# Mutating a nanobody against a Roseobacteraceae tail assembly chaperone

The target was a tail assembly chaperone from Roseobacteraceae.

Target sequence: MDLNQLDMAEYAAAGAVLEVRHPATDEILMGDDKKPMTITLLGADSPAFKRAVQDIQAANQKRKNVSPAEQERNTVNALARATVGWSDNWTWDGQPFPYSPENCRRLYSERPWTRTQVDEFIADRANFFVKA

Starting nanobody, numbered sequentially along the chain: EVQLVESGGGLVQAGGSLRLSCAASGFSVDERRMYWYRQAPGKEREWVAAIGFLGATDYADSVKGRFTISRDNSKNTVYLQMNSLKPEDTAVYYCNVRVYRRHVPVENYWGQGTQVTVSS

Predicted starting complex, target first:
């Protein structure tokens, strides 16, 4: 195995697609179009995500304690910086819910089970080694 | 191979404290979201606490303020500090990790569990 083939930062930066699952049944969620609801993510080894973590660490160095609410905001922001889009079949309150940085932070804040799946997906390097 | 081994359970009086440990092998605890669950006799297994790979913690309402999840990456171990224990905390406590893979069912790995008994 040539180590040039194992640049995990390049694989993480190329991204991968998570098929979002129901938080109780683990079945893949389907939009009204009968297609999977998906989120496109960068891996934990990606430069963008590493920078997000570094920014959080730098901000925390100026503080004595990080509250639970602040830790939650930091997690949401870091995972949002690893998020590059989602499928166009998302709805919220009967309305289209398109990807944007603002909508991403809202989703991860108001539906924490979504960011739990994102967390678990981006941490696993195997999800990014397999080409899309 | 992923393995999880819980320890630290025992008998304790109400109001007491225990610290559970989950030693992990086959992966690094700082690279995965780690969970504690519990199962009381005759009840379904319920979620108790989680720690994400970024270190953020989350708790079930029934234990919030009394239990603390933490980890020691150098020992590859996750902890559950349980304070102000109540008889309703009596259960087998399980460590868990979940693996999301493309095109396969979600994989759950469980330890064997450790018994916690809280006497009144």
């Amino acid at each position: 195995m040539d180590l040039n083939q194992l640049d995990m930062a390049e694989y993480a930066a190329a991204g991968a697609v998570l098929e979002v699952r129901h938080p109780a049944t683990d079945e893949i969620l389907m939009g009204d179009d009968k297609k999977p609801m998906t989120i496109t993510l960068l891996g934990a080894d990606s430069p963008a995500f590493k920078r997000a973590v570094q920014d959080i660490q730098a901000a925390n160095q100026k503080r004595k304690n990080v509250s639970p609410a602040e830790q939650e905001r930091n997690t949401v922001n870091a995972l949002a910086r690893a998020t590059v889009g989602w499928s166009d079949n998302w709805t919220w309150d009967g309305q289209p819910f398109p990807y944007s940085p603002e909508n991403c932070r809202r989703l991860y804040s108001e539906r924490p089970w979504t960011r739990t799946q994102v967390d678990e997906f981006i941490a696993d390097r195997a999800n990014f080694f397999v080409k899309a | 191979e992923v393995q999880l081994v819980e320890s630290g359970g025992g008998l304790v009086q109400a109001g007491g404290s225990l610290r559970l440990s989950c030693a992990a092998s086959g992966f690094s605890v700082d690279e995965r979201r780690m969970y504690w669950y519990r199962q009381a006799p005759g009840k379904e297994r319920e979620w108790v606490a989680a720690i994400g790979f970024l270190g953020a913690t989350d708790y079930a309402d029934s234990v919030k303020g009394r239990f603390t999840i933490s980890r020691d990456n150098s020992k590859n171990t996750v902890y559950l500090q349980m304070n102000s224990l109540k008889p309703e905390d009596t259960a087998v406590y399980y460590c868990n990790v979940r693996v999301y893979r493309r095109h396969v069912p979600v994989e759950n790995y469980w330890g064997q569990g450790t018994q916690v008994t809280v006497s009144s």

None of these binders was made or assayed; all structures and binding effects are predictions.

1. The candidate bearing P105D was predicted to underperform the starting nanobody, which served as the reference. In CDR3, P105 had only grazed target R21. Aspartate might have paired with that arginine, but the mutant could not be placed reliably on the target. Proline may have mattered more for shaping the loop than for its contact.

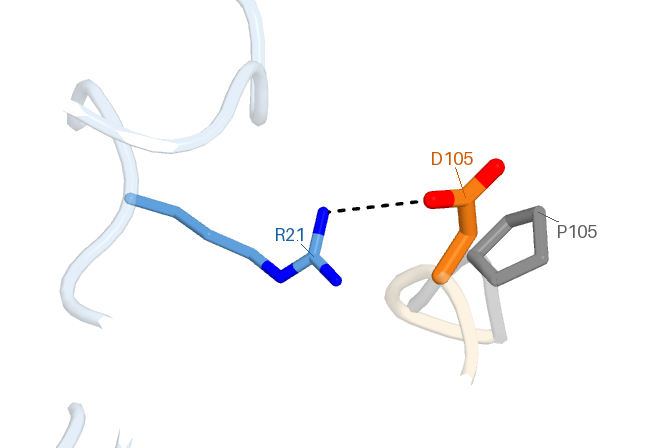
P105D beside target R21, with the old side chain in gray, the new one in orange and the target in blue. In every panel, a dashed line is a polar contact in that particular model; the discussion ignores those that don't recur across predictions.

2. Against the reference, V104Y roughly tied on predicted binding. This CDR3 position hydrogen-bonded to target R21 through its backbone with either residue, which probably explains the tolerance. Binder R102 gained a backbone hydrogen bond to target N127 without evident benefit, and valine was retained.

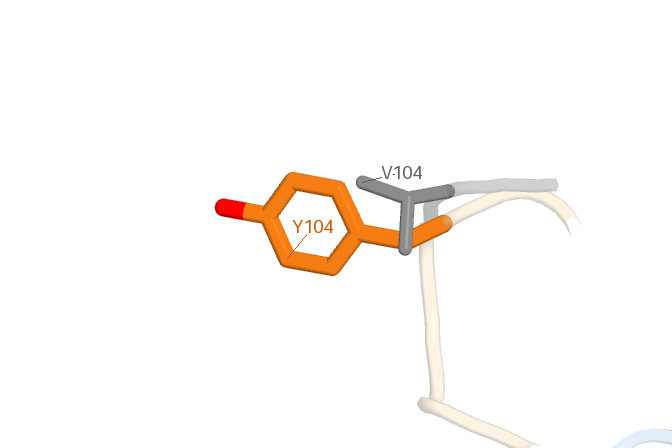
V104Y, with no target residue near enough to be drawn.

3. The R33L candidate was computed to bind more weakly than the reference. R33, in CDR1, had lain against T116, D119 and E120 on a target helix, whereas the mutant had no dependable binding pose. A hydrophobic leucine plausibly suited this acidic patch less well, and the mutation was dropped.

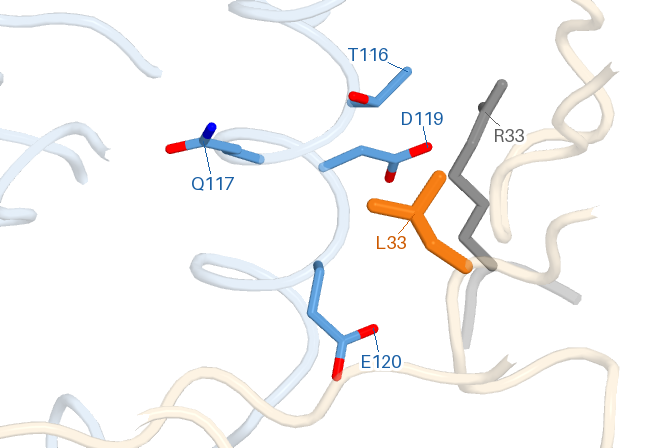
R33L with target T116, Q117, D119 and E120.

4. After F53M, predicted binding improved greatly. In CDR2, methionine kept the phenylalanine's contacts with target A44, F49, D119, I122 and A123 and added a backbone hydrogen bond to D119. Elsewhere, binder R101 settled against target D124 and A126, and binder R102 gained a backbone hydrogen bond to target N127. The flexible side chain may have fitted this largely hydrophobic pocket better than a rigid ring, letting the nanobody seat more closely. This candidate became the reference.

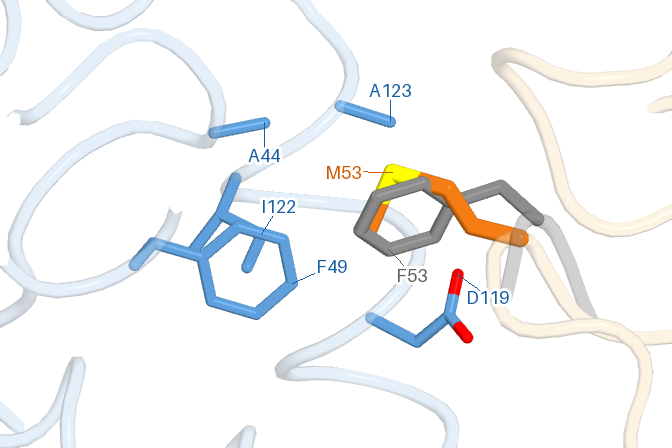
F53M among target A44, F49, D119, I122 and A123.

5. The candidate carrying D30G and R102K outperformed the reference in the predictions. Position 30, in CDR1, made no lasting target contact before or after. In CDR3, lysine preserved the arginine's hydrogen bonds and packing with target N127 but lost its contact with target F121. The contacts did not explain the gain, and neither mutation could be credited alone. Both were carried forward.

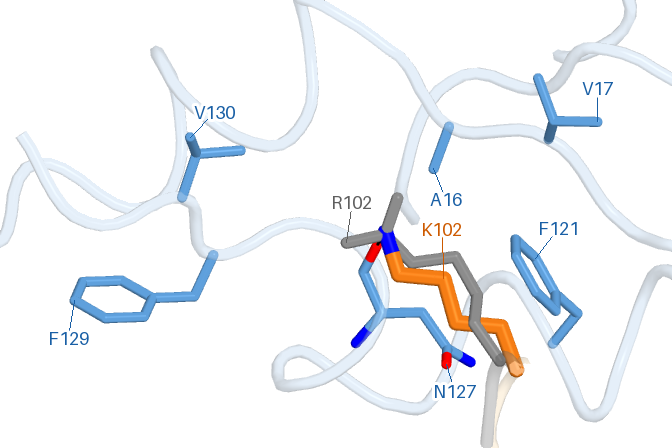
R102K with target A16, V17, F121, N127, F129 and V130.

6. Against the reference, P105W lost heavily on predicted binding and was discarded. Proline's light contact with target R21 gave way to a complex that could not be modelled with confidence. That both a small acid and a large aromatic fared poorly suggested that CDR3 relied on proline's backbone constraint.

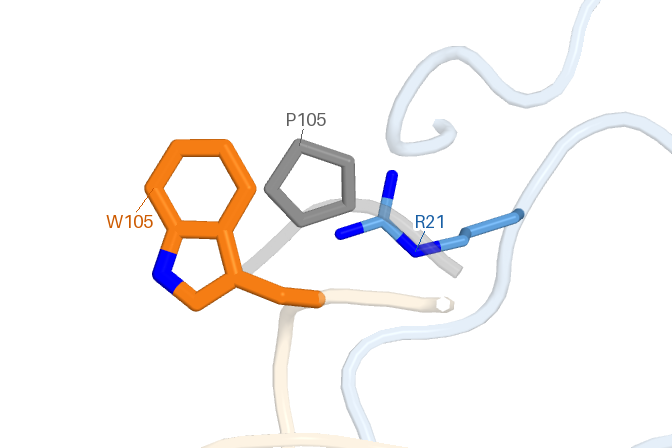
P105W beside target R21.

7. The candidate combining R98K and R101G was predicted to bind far more weakly than the reference. In CDR3, R98 had rested on target E120, while R101 had packed against target D124 and A126 and formed a salt bridge with D124. No reliable pose emerged. Glycine could not supply that bridge, and lysine has less reach than arginine, but the effects could not be separated. Both arginines stayed.

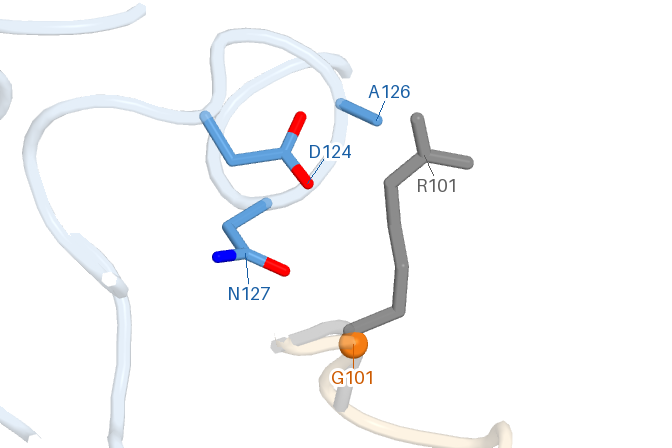
R101G with target D124, A126 and N127.

8. After E31I and R32K together, computed binding fell sharply. These CDR1 neighbors had formed complementary salt bridges, E31 with target R125 and R32 with target D124. The mutant's placement was uncertain. Disturbed charge pairing was a likely cause, although this candidate alone could not apportion the loss, and neither mutation was kept.

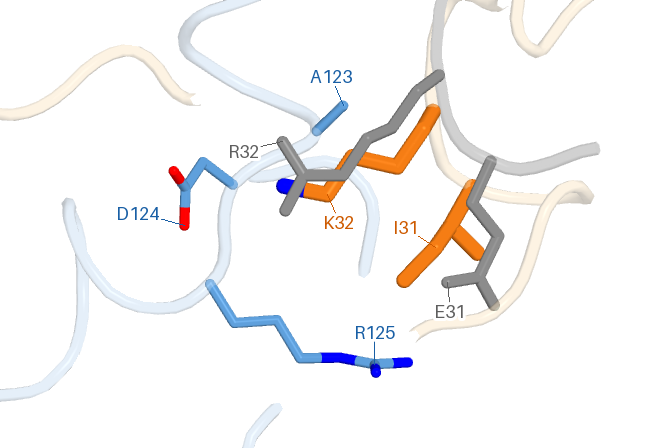
E31I and R32K with target A123, D124 and R125.

9. The binder bearing R32N was predicted to underperform the reference by a wide margin and was set aside. Arginine had both packed against target D124 and paired with its charge, whereas the mutant found no convincing pose. Asparagine, shorter and neutral, presumably could not replace that interaction.

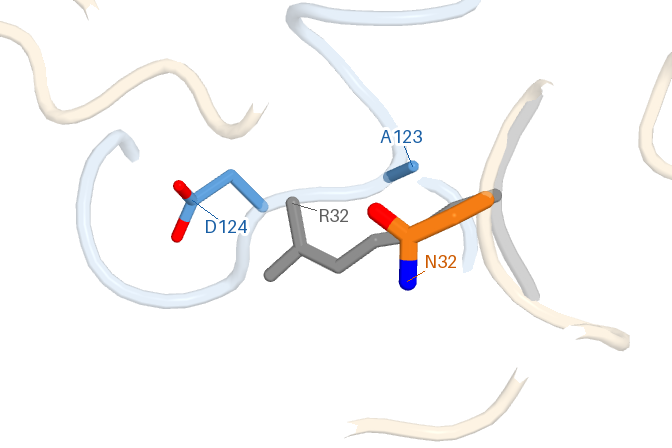
R32N laid onto the earlier design's pose, with target A123 and D124.

10. Against the reference, L54F lost badly on modelled binding. In CDR2, leucine had nestled against target F49, T75 and L79. Phenylalanine kept T75 but otherwise met target V53, I56, N74 and A78. Meanwhile, binder R33 lost contact with target T116, and binder M53 lost its backbone hydrogen bond to target D119. The ring was apparently too bulky for the original site and unsettled nearby interactions, so leucine remained.

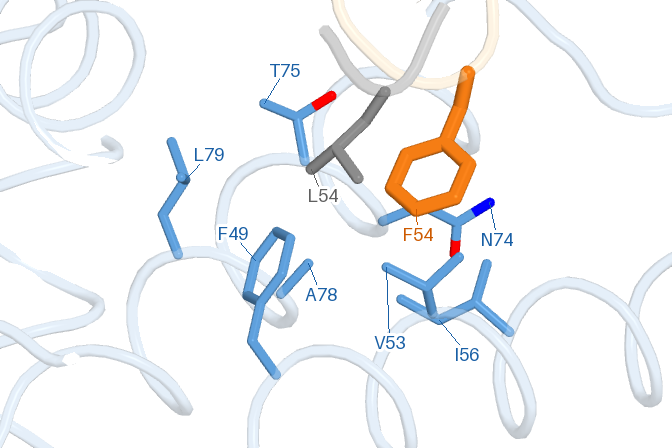
L54F with target F49, V53, I56, N74, T75, A78 and L79.

11. The Y100L candidate was computed to bind more strongly than the reference. In CDR3, leucine retained the packing against target L18, Q117 and F121 and the backbone hydrogen bond to N127. It gave up tyrosine's packing with target R21 and E120 and its hydrogen bonds to R21 and the E19 backbone. Binder R98, however, gained salt bridges with target D26 and E120. The smaller residue may have left room for this pairing while still covering the hydrophobic patch. This candidate became the reference.

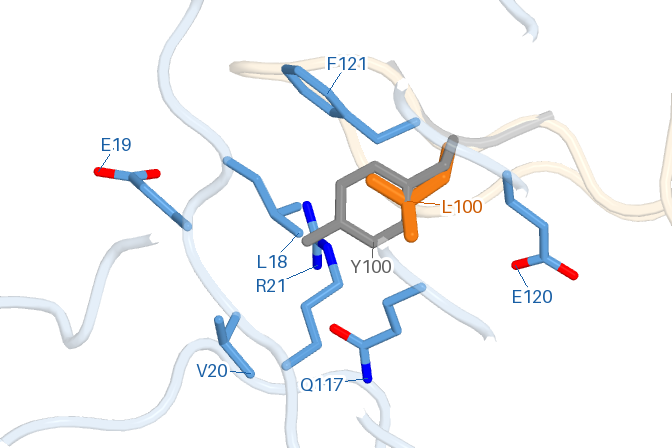
Y100L with target L18, E19, V20, R21, Q117, E120 and F121.

12. After R33Y, predicted binding dropped steeply, and arginine was retained. R33 had lain against target T116 and E120, and tyrosine touched these as well as D119, so lost packing did not explain the result. As with leucine, removing a positive charge beside an acidic surface may have been the cost.

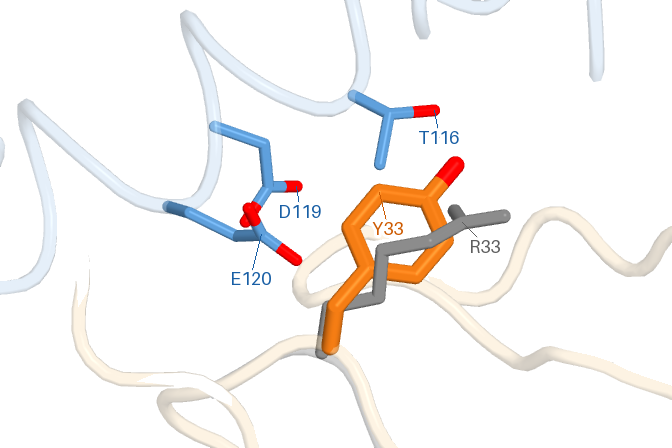
R33Y with target T116, D119 and E120.

13. The candidate bearing R32L fell far short of the reference in predicted binding and was rejected. It could not be positioned dependably on the target. Leucine offered hydrophobic bulk but no charge for target D124, again pointing to the importance of the salt bridge.

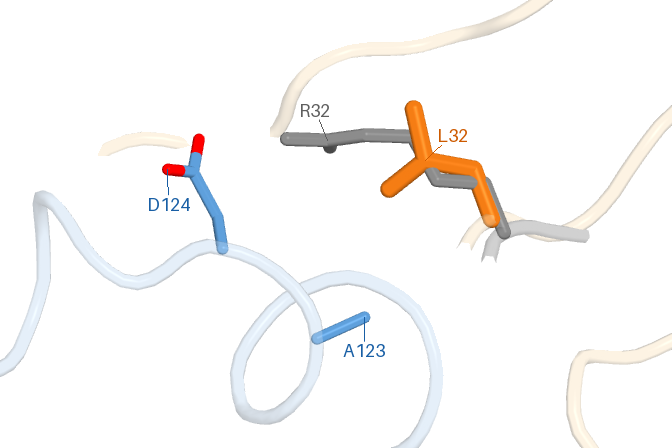
R32L with target A123 and D124.

14. Against the reference, R32K alone lost on computed binding and was not adopted. Lysine kept the positive charge but merely brushed target A123 and D124, without arginine's salt bridge. The loss was milder than with asparagine or leucine, suggesting that charge helped but that arginine's reach and guanidinium group were also needed.

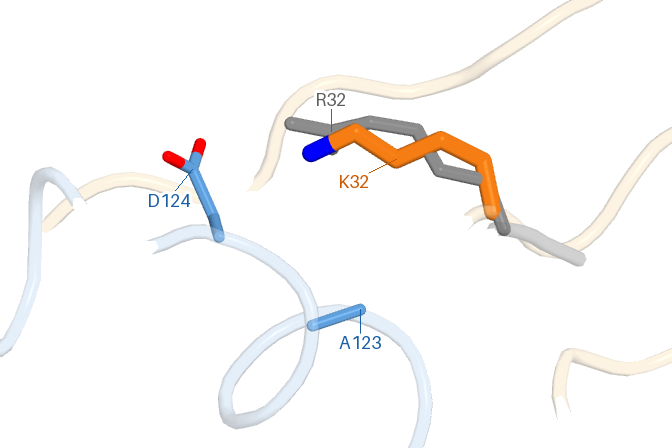
R32K with target A123 and D124.

15. The R98S candidate was predicted to bind far more weakly than the reference and was discarded. R98 had formed salt bridges with target D26 and E120, linking a loop to a helix, and had packed against E120. The mutant lacked a trustworthy pose, probably because a short, neutral serine could not span those carboxylates.

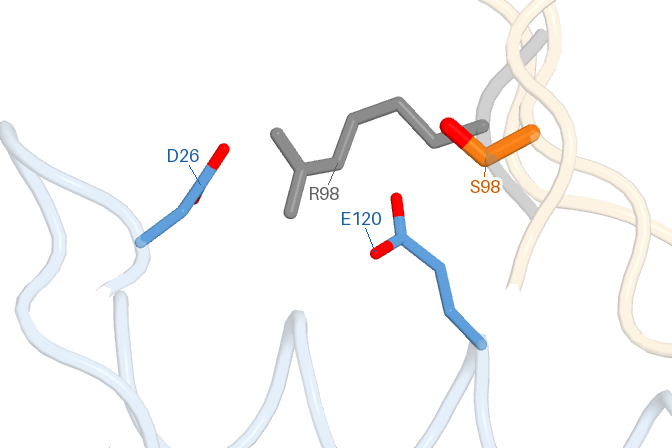
R98S laid onto the earlier design's pose, with target D26 and E120.

16. After R98A, expected binding was greatly reduced, and the reference stood. Alanine had no means of pairing with target D26 or E120, and the binding pose was again uncertain. Polar and nonpolar truncations thus fared alike, consistent with a need for a long, positively charged side chain.

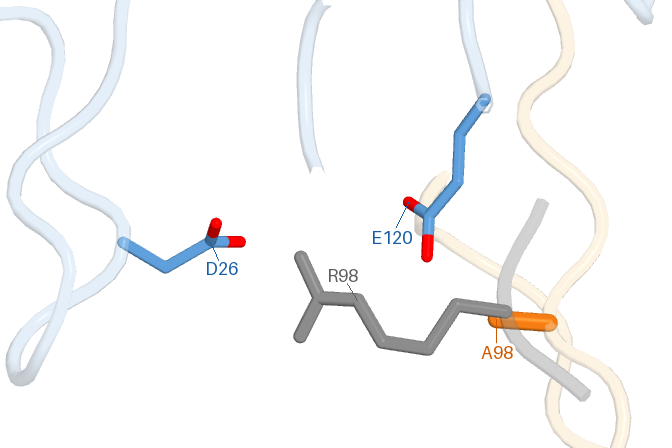
R98A with target D26 and E120.

17. The binder bearing E31L was predicted to underperform the reference. Glutamate's salt bridge with target R125 was replaced by a glancing contact with target A123. The missing charge pair probably accounted for the loss, and glutamate was kept.

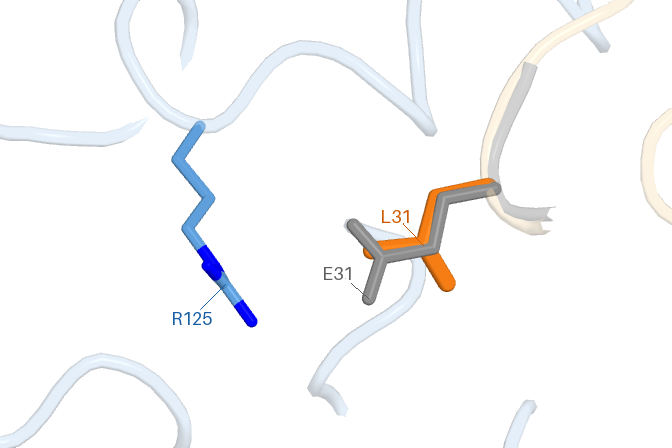
E31L beside target R125.

The best design overall carried D30G, F53M, Y100L and R102K. It was predicted to bind far better than the starting nanobody, and its interface was modelled with confidence.

Final sequence: EVQLVESGGGLVQAGGSLRLSCAASGFSVGERRMYWYRQAPGKEREWVAAIGMLGATDYADSVKGRFTISRDNSKNTVYLQMNSLKPEDTAVYYCNVRVLRKHVPVENYWGQGTQVTVSS

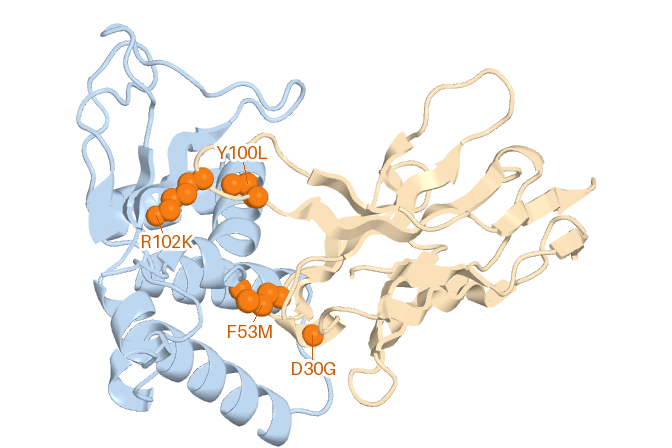
The final complex, with the target in pale blue, the binder in pale orange and the side chains that differ from the start as orange spheres.

The predictions favor a binder that meets this target's acidic surface with arginines: R32 and R101 at target D124, R98 between target D26 and E120, and R33 beside target T116 and E120. The evidence for R101 is less direct, since it was changed only alongside R98. Binder E31 supplies the opposite charge for target R125.

At the hydrophobic patches, the predictions favor medium-sized, nonaromatic side chains: M53 against target F49, I122 and A123, L54 against target F49 and T75, and L100 against target L18, Q117 and F121. Backbone hydrogen bonds tie binder L100 and K102 to target N127, and binder V104, where tyrosine was tolerated, to target R21. Binder Y35 at target E120 and binder V106 at target R21 and D26 complete the interface, though neither was varied.

The predictions argue against neutralizing or shortening the charged residues at binder positions 31, 32, 33 and 98, and even lysine fell short at 32. They also disfavor replacing P105, despite its slight contact, and placing aromatic rings at 53, 54 or 100, even where a ring touches more of the target.